Client: A phenylalanine sits among charged residues on a strand of my target, a glyoxalase/bleomycin resistance protein/dioxygenase from the Bacteroidota/Chlorobiota group. How does my 94-residue minibinder meet it?

The target is: MDMSYKPEQYNSLSPYLIVDDAQKLVDLLKIVFDAKELRRFDHENGNIAHIELRLDDSILMISNSTDIYPANTTMLHIYVPDVFKTFDLAIKNGCEIIERPLNKEGDPDTRGSFYDFAGDYWAVSTQIN

The starting binder is: DIEDLEPIQRDVVVEVPDADGEEVEYLLRINLYELEPDEDGDLMFRIRILKLEDADGESLIDEKGNTLPVPNQMSFPFRLFDKGRAILEEARAQ

This is the structural model for those sequences.
């Protein structure tokens, strides 16, 4: 029996996204960030009621929107091993470019940014150190 | 996709604390779908809620097939996952 106050492998803080087409976002994140499904249950109608995705060492939670809980948009930052590869995958899969990956003078990171189809802002970085 | 999977269907009770900390019972009928194990060999599954009622017998599924919020909404998913895991582990032992 696990004596910890939270499940092993889960962070103490996890972002929660509400999306009009949650399955589409899950599919996108699996391609772009190699996200892995952890736990999931669905509404009777088959839409995602709750899903937990592992992105590297972090957990992202997602629900399909309902009339009571409408979709929102979120600003997120994620470190990845190769920002150029991740950015290319995002754009090839329909994300909208905000800024192509670039290292600016004095910045410890190479960073790019895009919107996903749901309107979430993603900043994606690889540290240059 | 779960469309090709044969689910295990069960009626379960999930208890969730209300605002006063009192455990409140919710009556569910669920389909439990076993998935391929994860990379560590751990059990993976999905749940679809077919029926969700409060203790008074009121349905908490709307006309569109969405579950309505329960008090203490964040505890409900984790209690439900615990129930699903237990059912699937029992079924595998048989």
């Amino acid at each position: 029996m696990d004596m910890s106050y939270k499940p092993e492998q889960y962070n103490s803080l996890s972002p929660y996204l509400i999306v009009d087409d949650a399955q589409k976002l899950v599919d996108l994140l699996k391609i772009v960030f190699d996200a892995k499904e952890l736990r999931r249950f669905d509404h009777e109608n088959g839409n995602i009621a709750h899903i937990e995705l592992r992105l590297d060492d972090s957990i992202l939670m997602i629900s399909n929107s309902t009339d009571i809980y409408p979709a929102n948009t979120t600003m997120l930052h994620i470190y990845v091993p190769d920002v150029f590869k991740t950015f290319d995958l995002a754009i090839k899969n329909g994300c909208e470019i905000i800024e192509r990956p670039l290292n600016k003078e004095g910045d410890p990171d190479t960073r790019g940014s895009f919107y996903d189809f749901a309107g979430d802002y993603w900043a994606v970085s690889t540290q240059i150190n | 996709d779960i469309e090709d999977l044969e689910p295990i269907q069960r009626d379960v009770v999930v208890e969730v604390p209300d605002a006063d900390g009192e455990e409140v019972e919710y009556l569910l009928r669920i389909n439990l779908y076993e998935l391929e194990p994860d990379e560590d060999g751990d059990l993976m599954f999905r749940i679809r809620i077919l029926k969700l009622e409060d203790a008074d017998g009121e349905s908490l599924i709307d006309e569109k097939g969405n579950t309505l919020p329960v008090p203490n909404q964040m505890s409900f998913p984790f209690r439900l996952f615990d129930k699903g895991r237990a059912i699937l582990e029992e079924a595998r032992a048989q």

Consultant: That is target F41, surrounded by binder I47, I49, F76, P77, L80 and F81. The binder's third strand pairs with the target backbone at R40, D42 and E44, while a binder loop reaches target H43 and N45. All structures and binding effects here are model predictions, and experiments might show otherwise.

Client: With that as the working design, what do R46Q, N66I and Q73W do?

Consultant: The variant ranks far worse and cannot be placed reliably. Binder R46 originally forms a salt bridge with target E37, and binder N66 hydrogen-bonds to target N45. Losing those polar partners may matter, but the mutations cannot be separated.

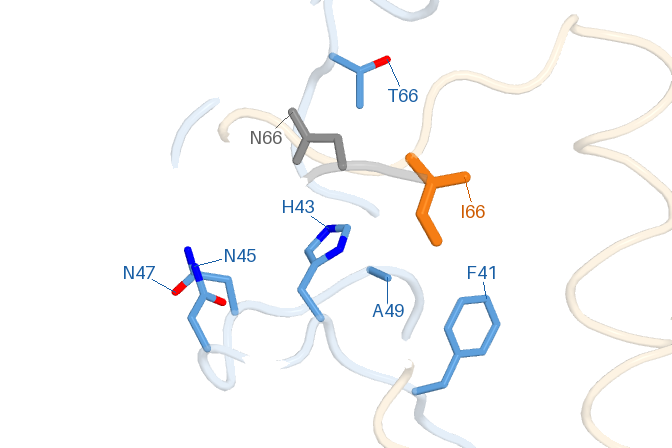
N66I near target H43, N45 and T66, with the old side chain gray, the new one orange and target residues blue. In every panel, a dashed line is a polar contact in that particular model; the text counts only contacts that most of the models share.

Client: What about N66I with F78S and F81K?

Consultant: It is predicted to bind far worse, with no dependable placement. On the binder helix, F78 lies against target R39, and F81 against R39, R40, F41 and H50. Both rings go, and lysine plausibly brings unwelcome positive charge near the arginines.

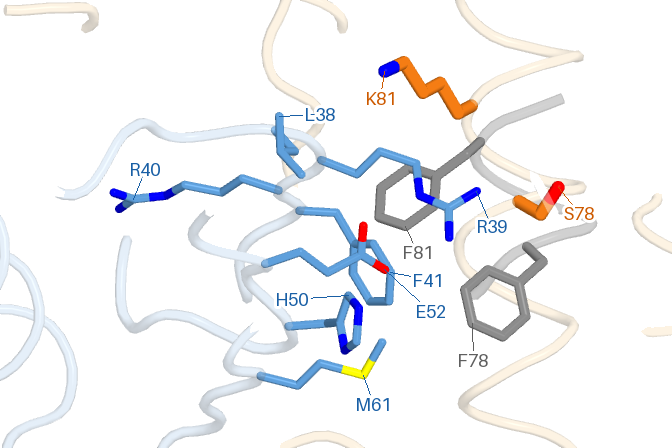
F81K and F78S beside target R39, R40, F41 and H50.

Client: And R46H, Q73E and F81D?

Consultant: This step comes out far behind in the prediction. Its geometry is uncertain, but it removes both the arginine that pairs with target E37 and a ring covering target F41.

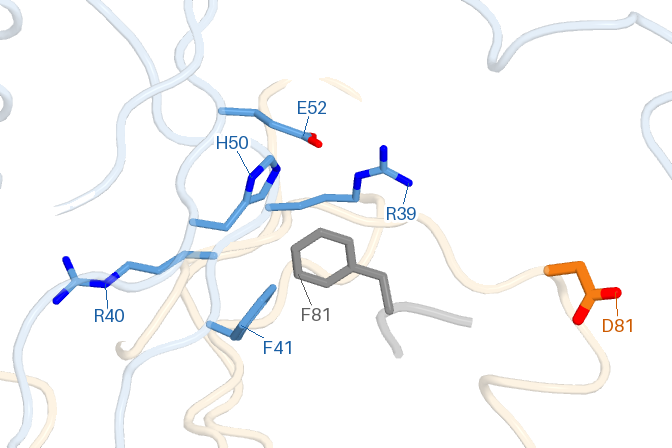
F81D, laid onto the earlier design's pose, near target R39, F41 and H50.

Client: How do R46Q, G65A and F81Y fare?

Consultant: They underperform badly in silico, leaving no trustworthy complex. Tyrosine keeps a ring, but glutamine lacks the charge for target E37. Binder G65 makes backbone hydrogen bonds with target E44 and N45, and alanine might distort that loop.

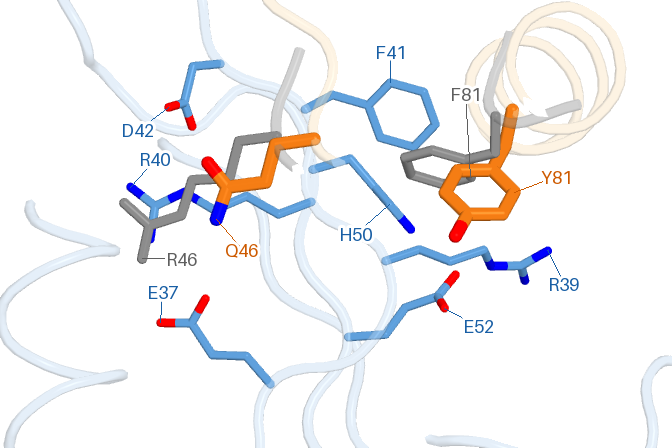
F81Y and R46Q with target E37, R39, R40 and F41.

Client: Suppose the mutations are K64Y, Q73L and F81V.

Consultant: That set is expected to hurt greatly. Binder L73 gains contact with target Y69, but Y64 gives up a salt bridge to target D67, and V81 reaches only target R39. The gain apparently cannot cover the losses.

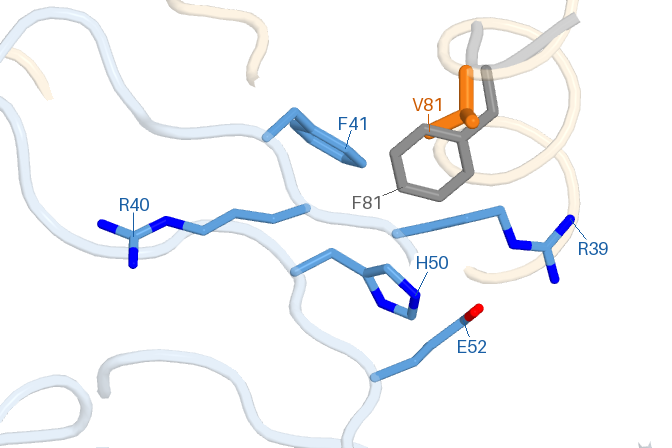
F81V beside target R39, R40, F41 and H50.

Client: What does N66L do alone?

Consultant: It ranks worse. Leucine rests against target F41 and H43 and makes a backbone hydrogen bond to H43, but the asparagine's bond to target N45 disappears, as does binder K64's. I infer that this loop benefits more from its polar network than from added hydrophobic contact.

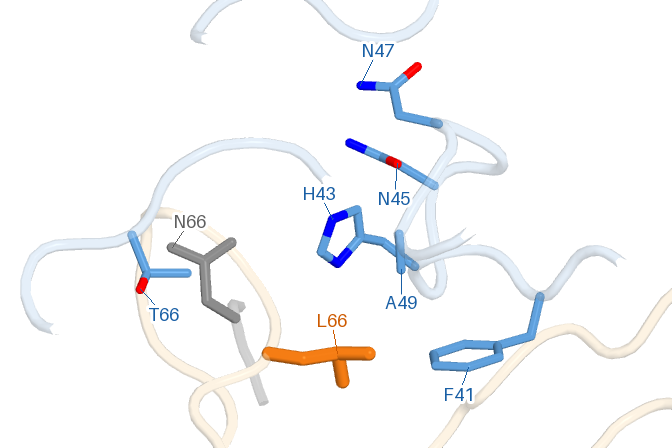
N66L among target F41, H43, N45 and T66.

Client: How about M44I, M74Y and F81N?

Consultant: Predicted binding is far worse, and the binder's position is unresolved. The original methionines touch target L38 and Y16, respectively. Disturbing them could contribute, as could trading the broad ring at binder position 81 for a small amide.

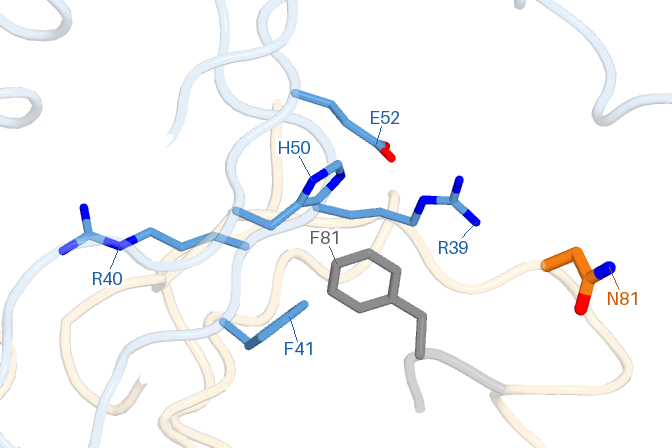
F81N, overlaid on the earlier design's pose, near target R39, R40 and F41.

Client: And I49E, on the third strand?

Consultant: It ranks about level, so the working design keeps isoleucine. Glutamate preserves the contact with target F41 and the backbone hydrogen bonds to D42 and E44. The position may tolerate the swap because it works largely through its backbone.

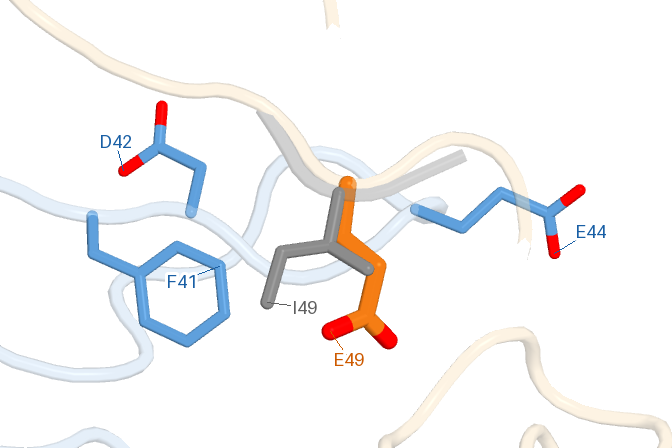
I49E alongside target F41, D42 and E44.

Client: What happens with F45Y, P69L and F81V?

Consultant: The variant comes out behind in the prediction. Binder position 45 only grazes the target either way. Leucine loses proline's contacts with target I68 and Y69, while valine reaches target R39 and F41 but misses R40 and H50. Either loss could be responsible.

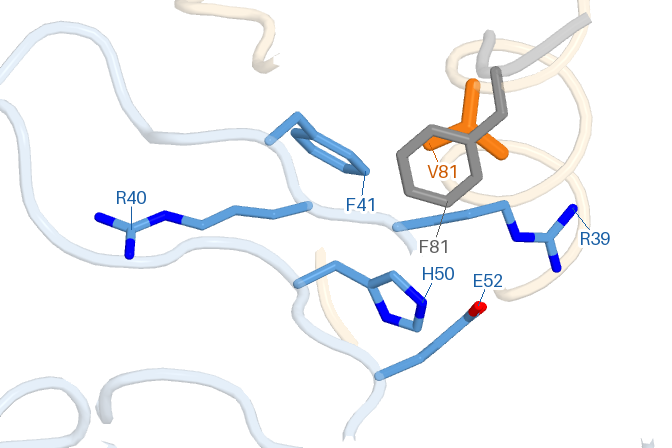
F81V facing target R39, R40, F41 and H50.

Client: Take N66L, T67I and Q73I.

Consultant: Together they rank far worse. The isoleucines add contact with target F41 and Y69, but threonine's side-chain hydrogen bond to target H43 goes, along with the bonds from binder positions 64 and 66 to target N45 and the salt bridge to target D67. Hydrophobic contact again seems a poor substitute.

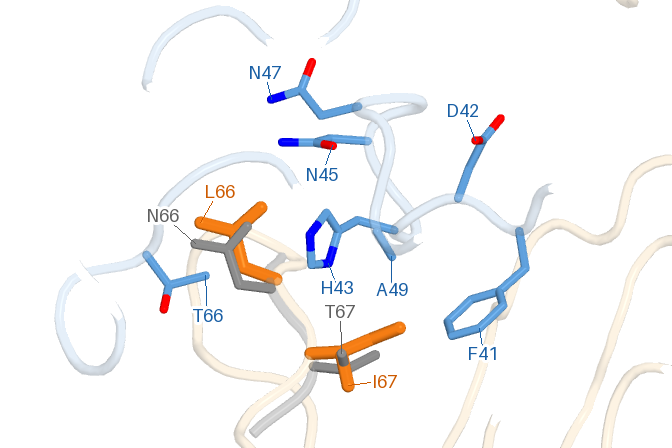
T67I and N66L near target F41, H43 and N45.

Client: What of M44L, L50R and I61M?

Consultant: This step is expected to hurt. Binder L44 only brushes target L38, while positions 50 and 61 meet target E44 much as before. Binder F81 also loses target H50, and binder D62 approaches the like-charged target D67. These small costs may add up.

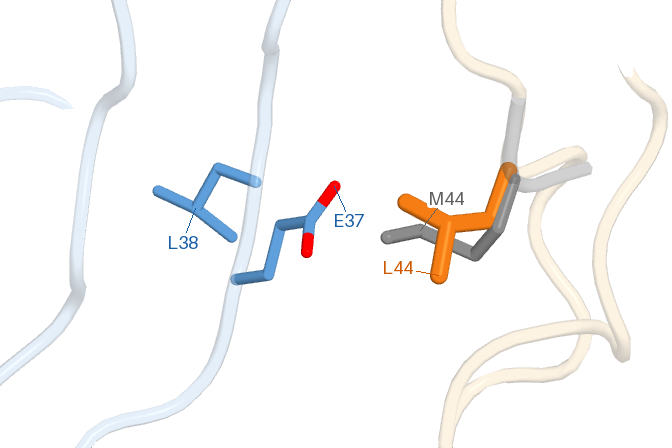
M44L next to target E37 and L38.

Client: And N66I, L68A and L80F?

Consultant: They underperform by a wide margin in silico. Binder F80 still meets target F41, and position 68 stays peripheral. However, I66 and K64 lack the earlier hydrogen bonds to target N45, and G65 loses its bond to target E44, suggesting a loosened loop.

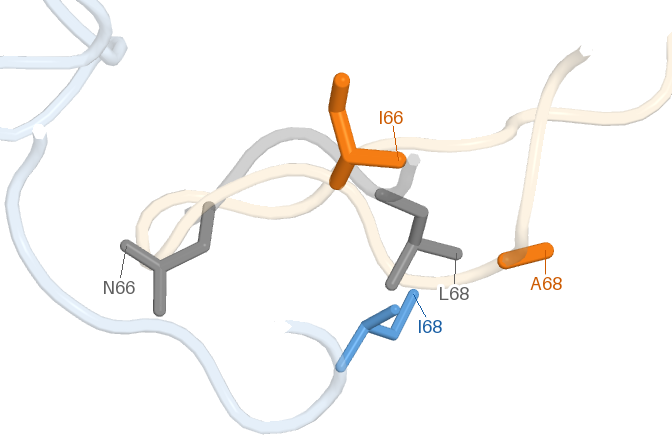
N66I and L68A near target I68, with the old binder laid onto the new pose.

Client: What does F81W do by itself?

Consultant: It is predicted to bind better and becomes the working design. Tryptophan lies against target R39, R40 and F41, though it misses H50, and binder I49 and F76 lose touch with F41. The contacts alone don't explain the gain; perhaps the larger ring covers the arginine and phenylalanine surfaces more fully.

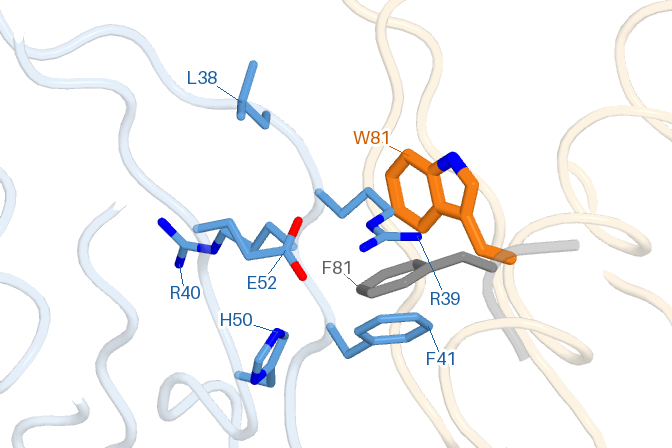
F81W beside target R39, R40, F41 and H50.

Client: From there, what about I49N, K64S and W81E?

Consultant: That falls far behind in the prediction, without a credible bound arrangement. It removes the tryptophan and the lysine that pairs with target D67. Glutamate might seem suited to the nearby arginines, but it cannot supply a ring's flat surface.

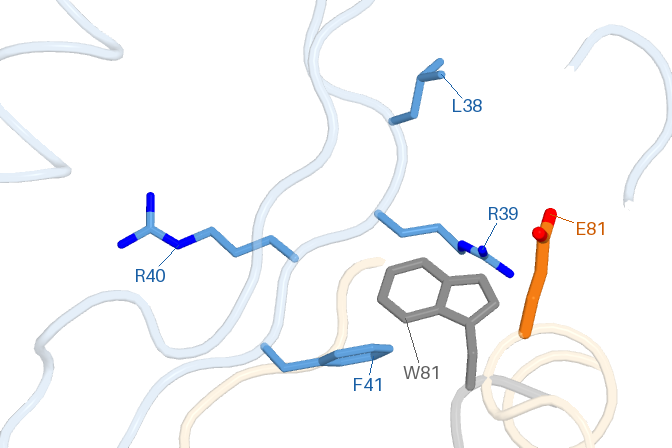
W81E near target L38, R39, R40 and F41.

Client: How do M44H, R46W and L50R compare?

Consultant: They rank far worse, and the new contacts are too uncertain to read. Binder M44 and L50 hardly reach the target in the working design, so I suspect the loss of R46's salt bridge to target E37, though no step isolates it.

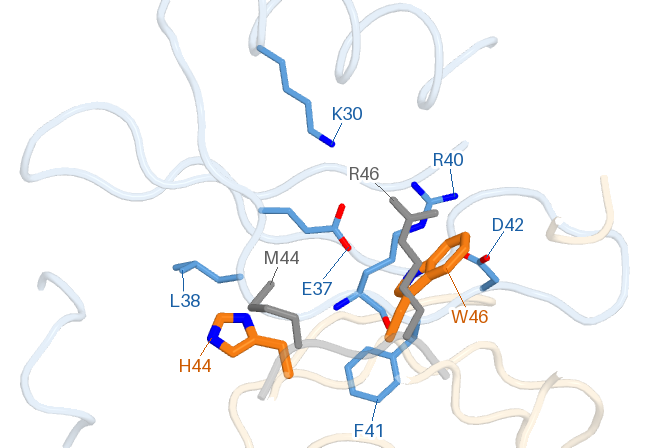
R46W and M44H, laid onto the earlier design's pose, near target E37, L38 and R40.

Client: And N66D, P77Y and F78E?

Consultant: This variant outperforms the working design in silico and replaces it. Binder D66 keeps the hydrogen bond to target N45, Y77 reaches target H50 as well as F41, and E78 turns a packing contact with target R39 into a salt bridge. Binder M74 gains target H50 and M61, although Q73 loses a hydrogen bond to target Y69 and D62 nears target D67. Charge pairing and wider packing are plausible reasons, but no single mutation can take the credit.

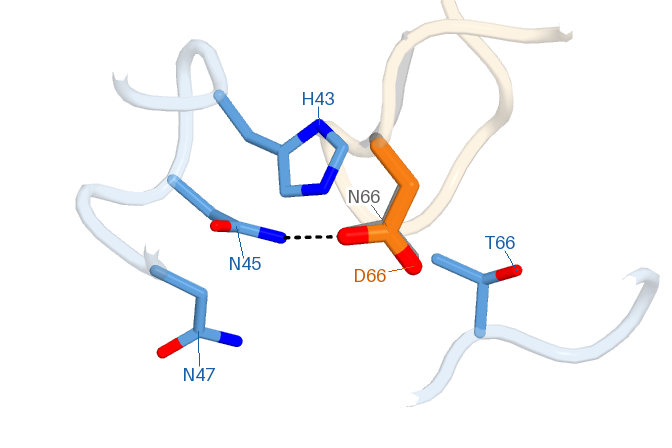
N66D among target H43, N45, N47 and T66.

Client: Which design is best overall?

Consultant: The one carrying N66D, P77Y, F78E and F81W, which ranks far better than the start and has a confidently predicted interface.

Its sequence is: DIEDLEPIQRDVVVEVPDADGEEVEYLLRINLYELEPDEDGDLMFRIRILKLEDADGESLIDEKGDTLPVPNQMSFYERLWDKGRAILEEARAQ

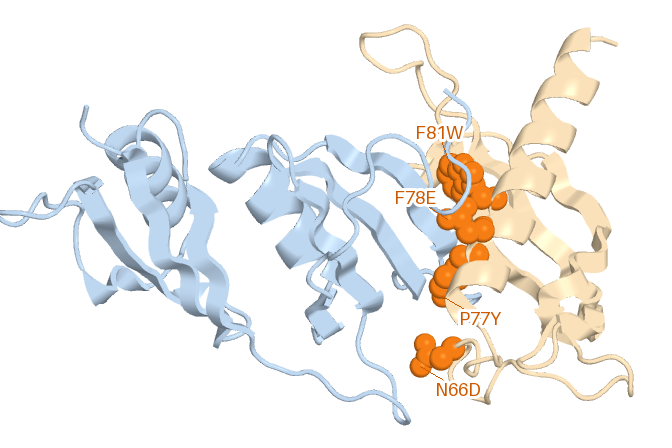
The final complex, with the target pale blue, the binder pale orange and side chains that differ from the start as orange spheres.

Client: So what does this target want from a binder?

Consultant: The predictions favor a strand paired through the backbone of binder positions 47 and 49, with R46 and R48 meeting target E37 and D42. On the helix, they favor tryptophan at 81 against target R39 and F41, the only gain shown in isolation. Aromatic Y77 and hydrophobic L80 also cover target F41, and acidic E78 complements target R39.

In the binder loop, they favor K64 for target D67, glycine at 65, asparagine or aspartate at 66 for target N45, and threonine at 67 for target H43. They disfavor leucine or isoleucine at 66, replacing R46, and non-aromatic residues at 81, though apart from N66L those warnings rest on combined mutations.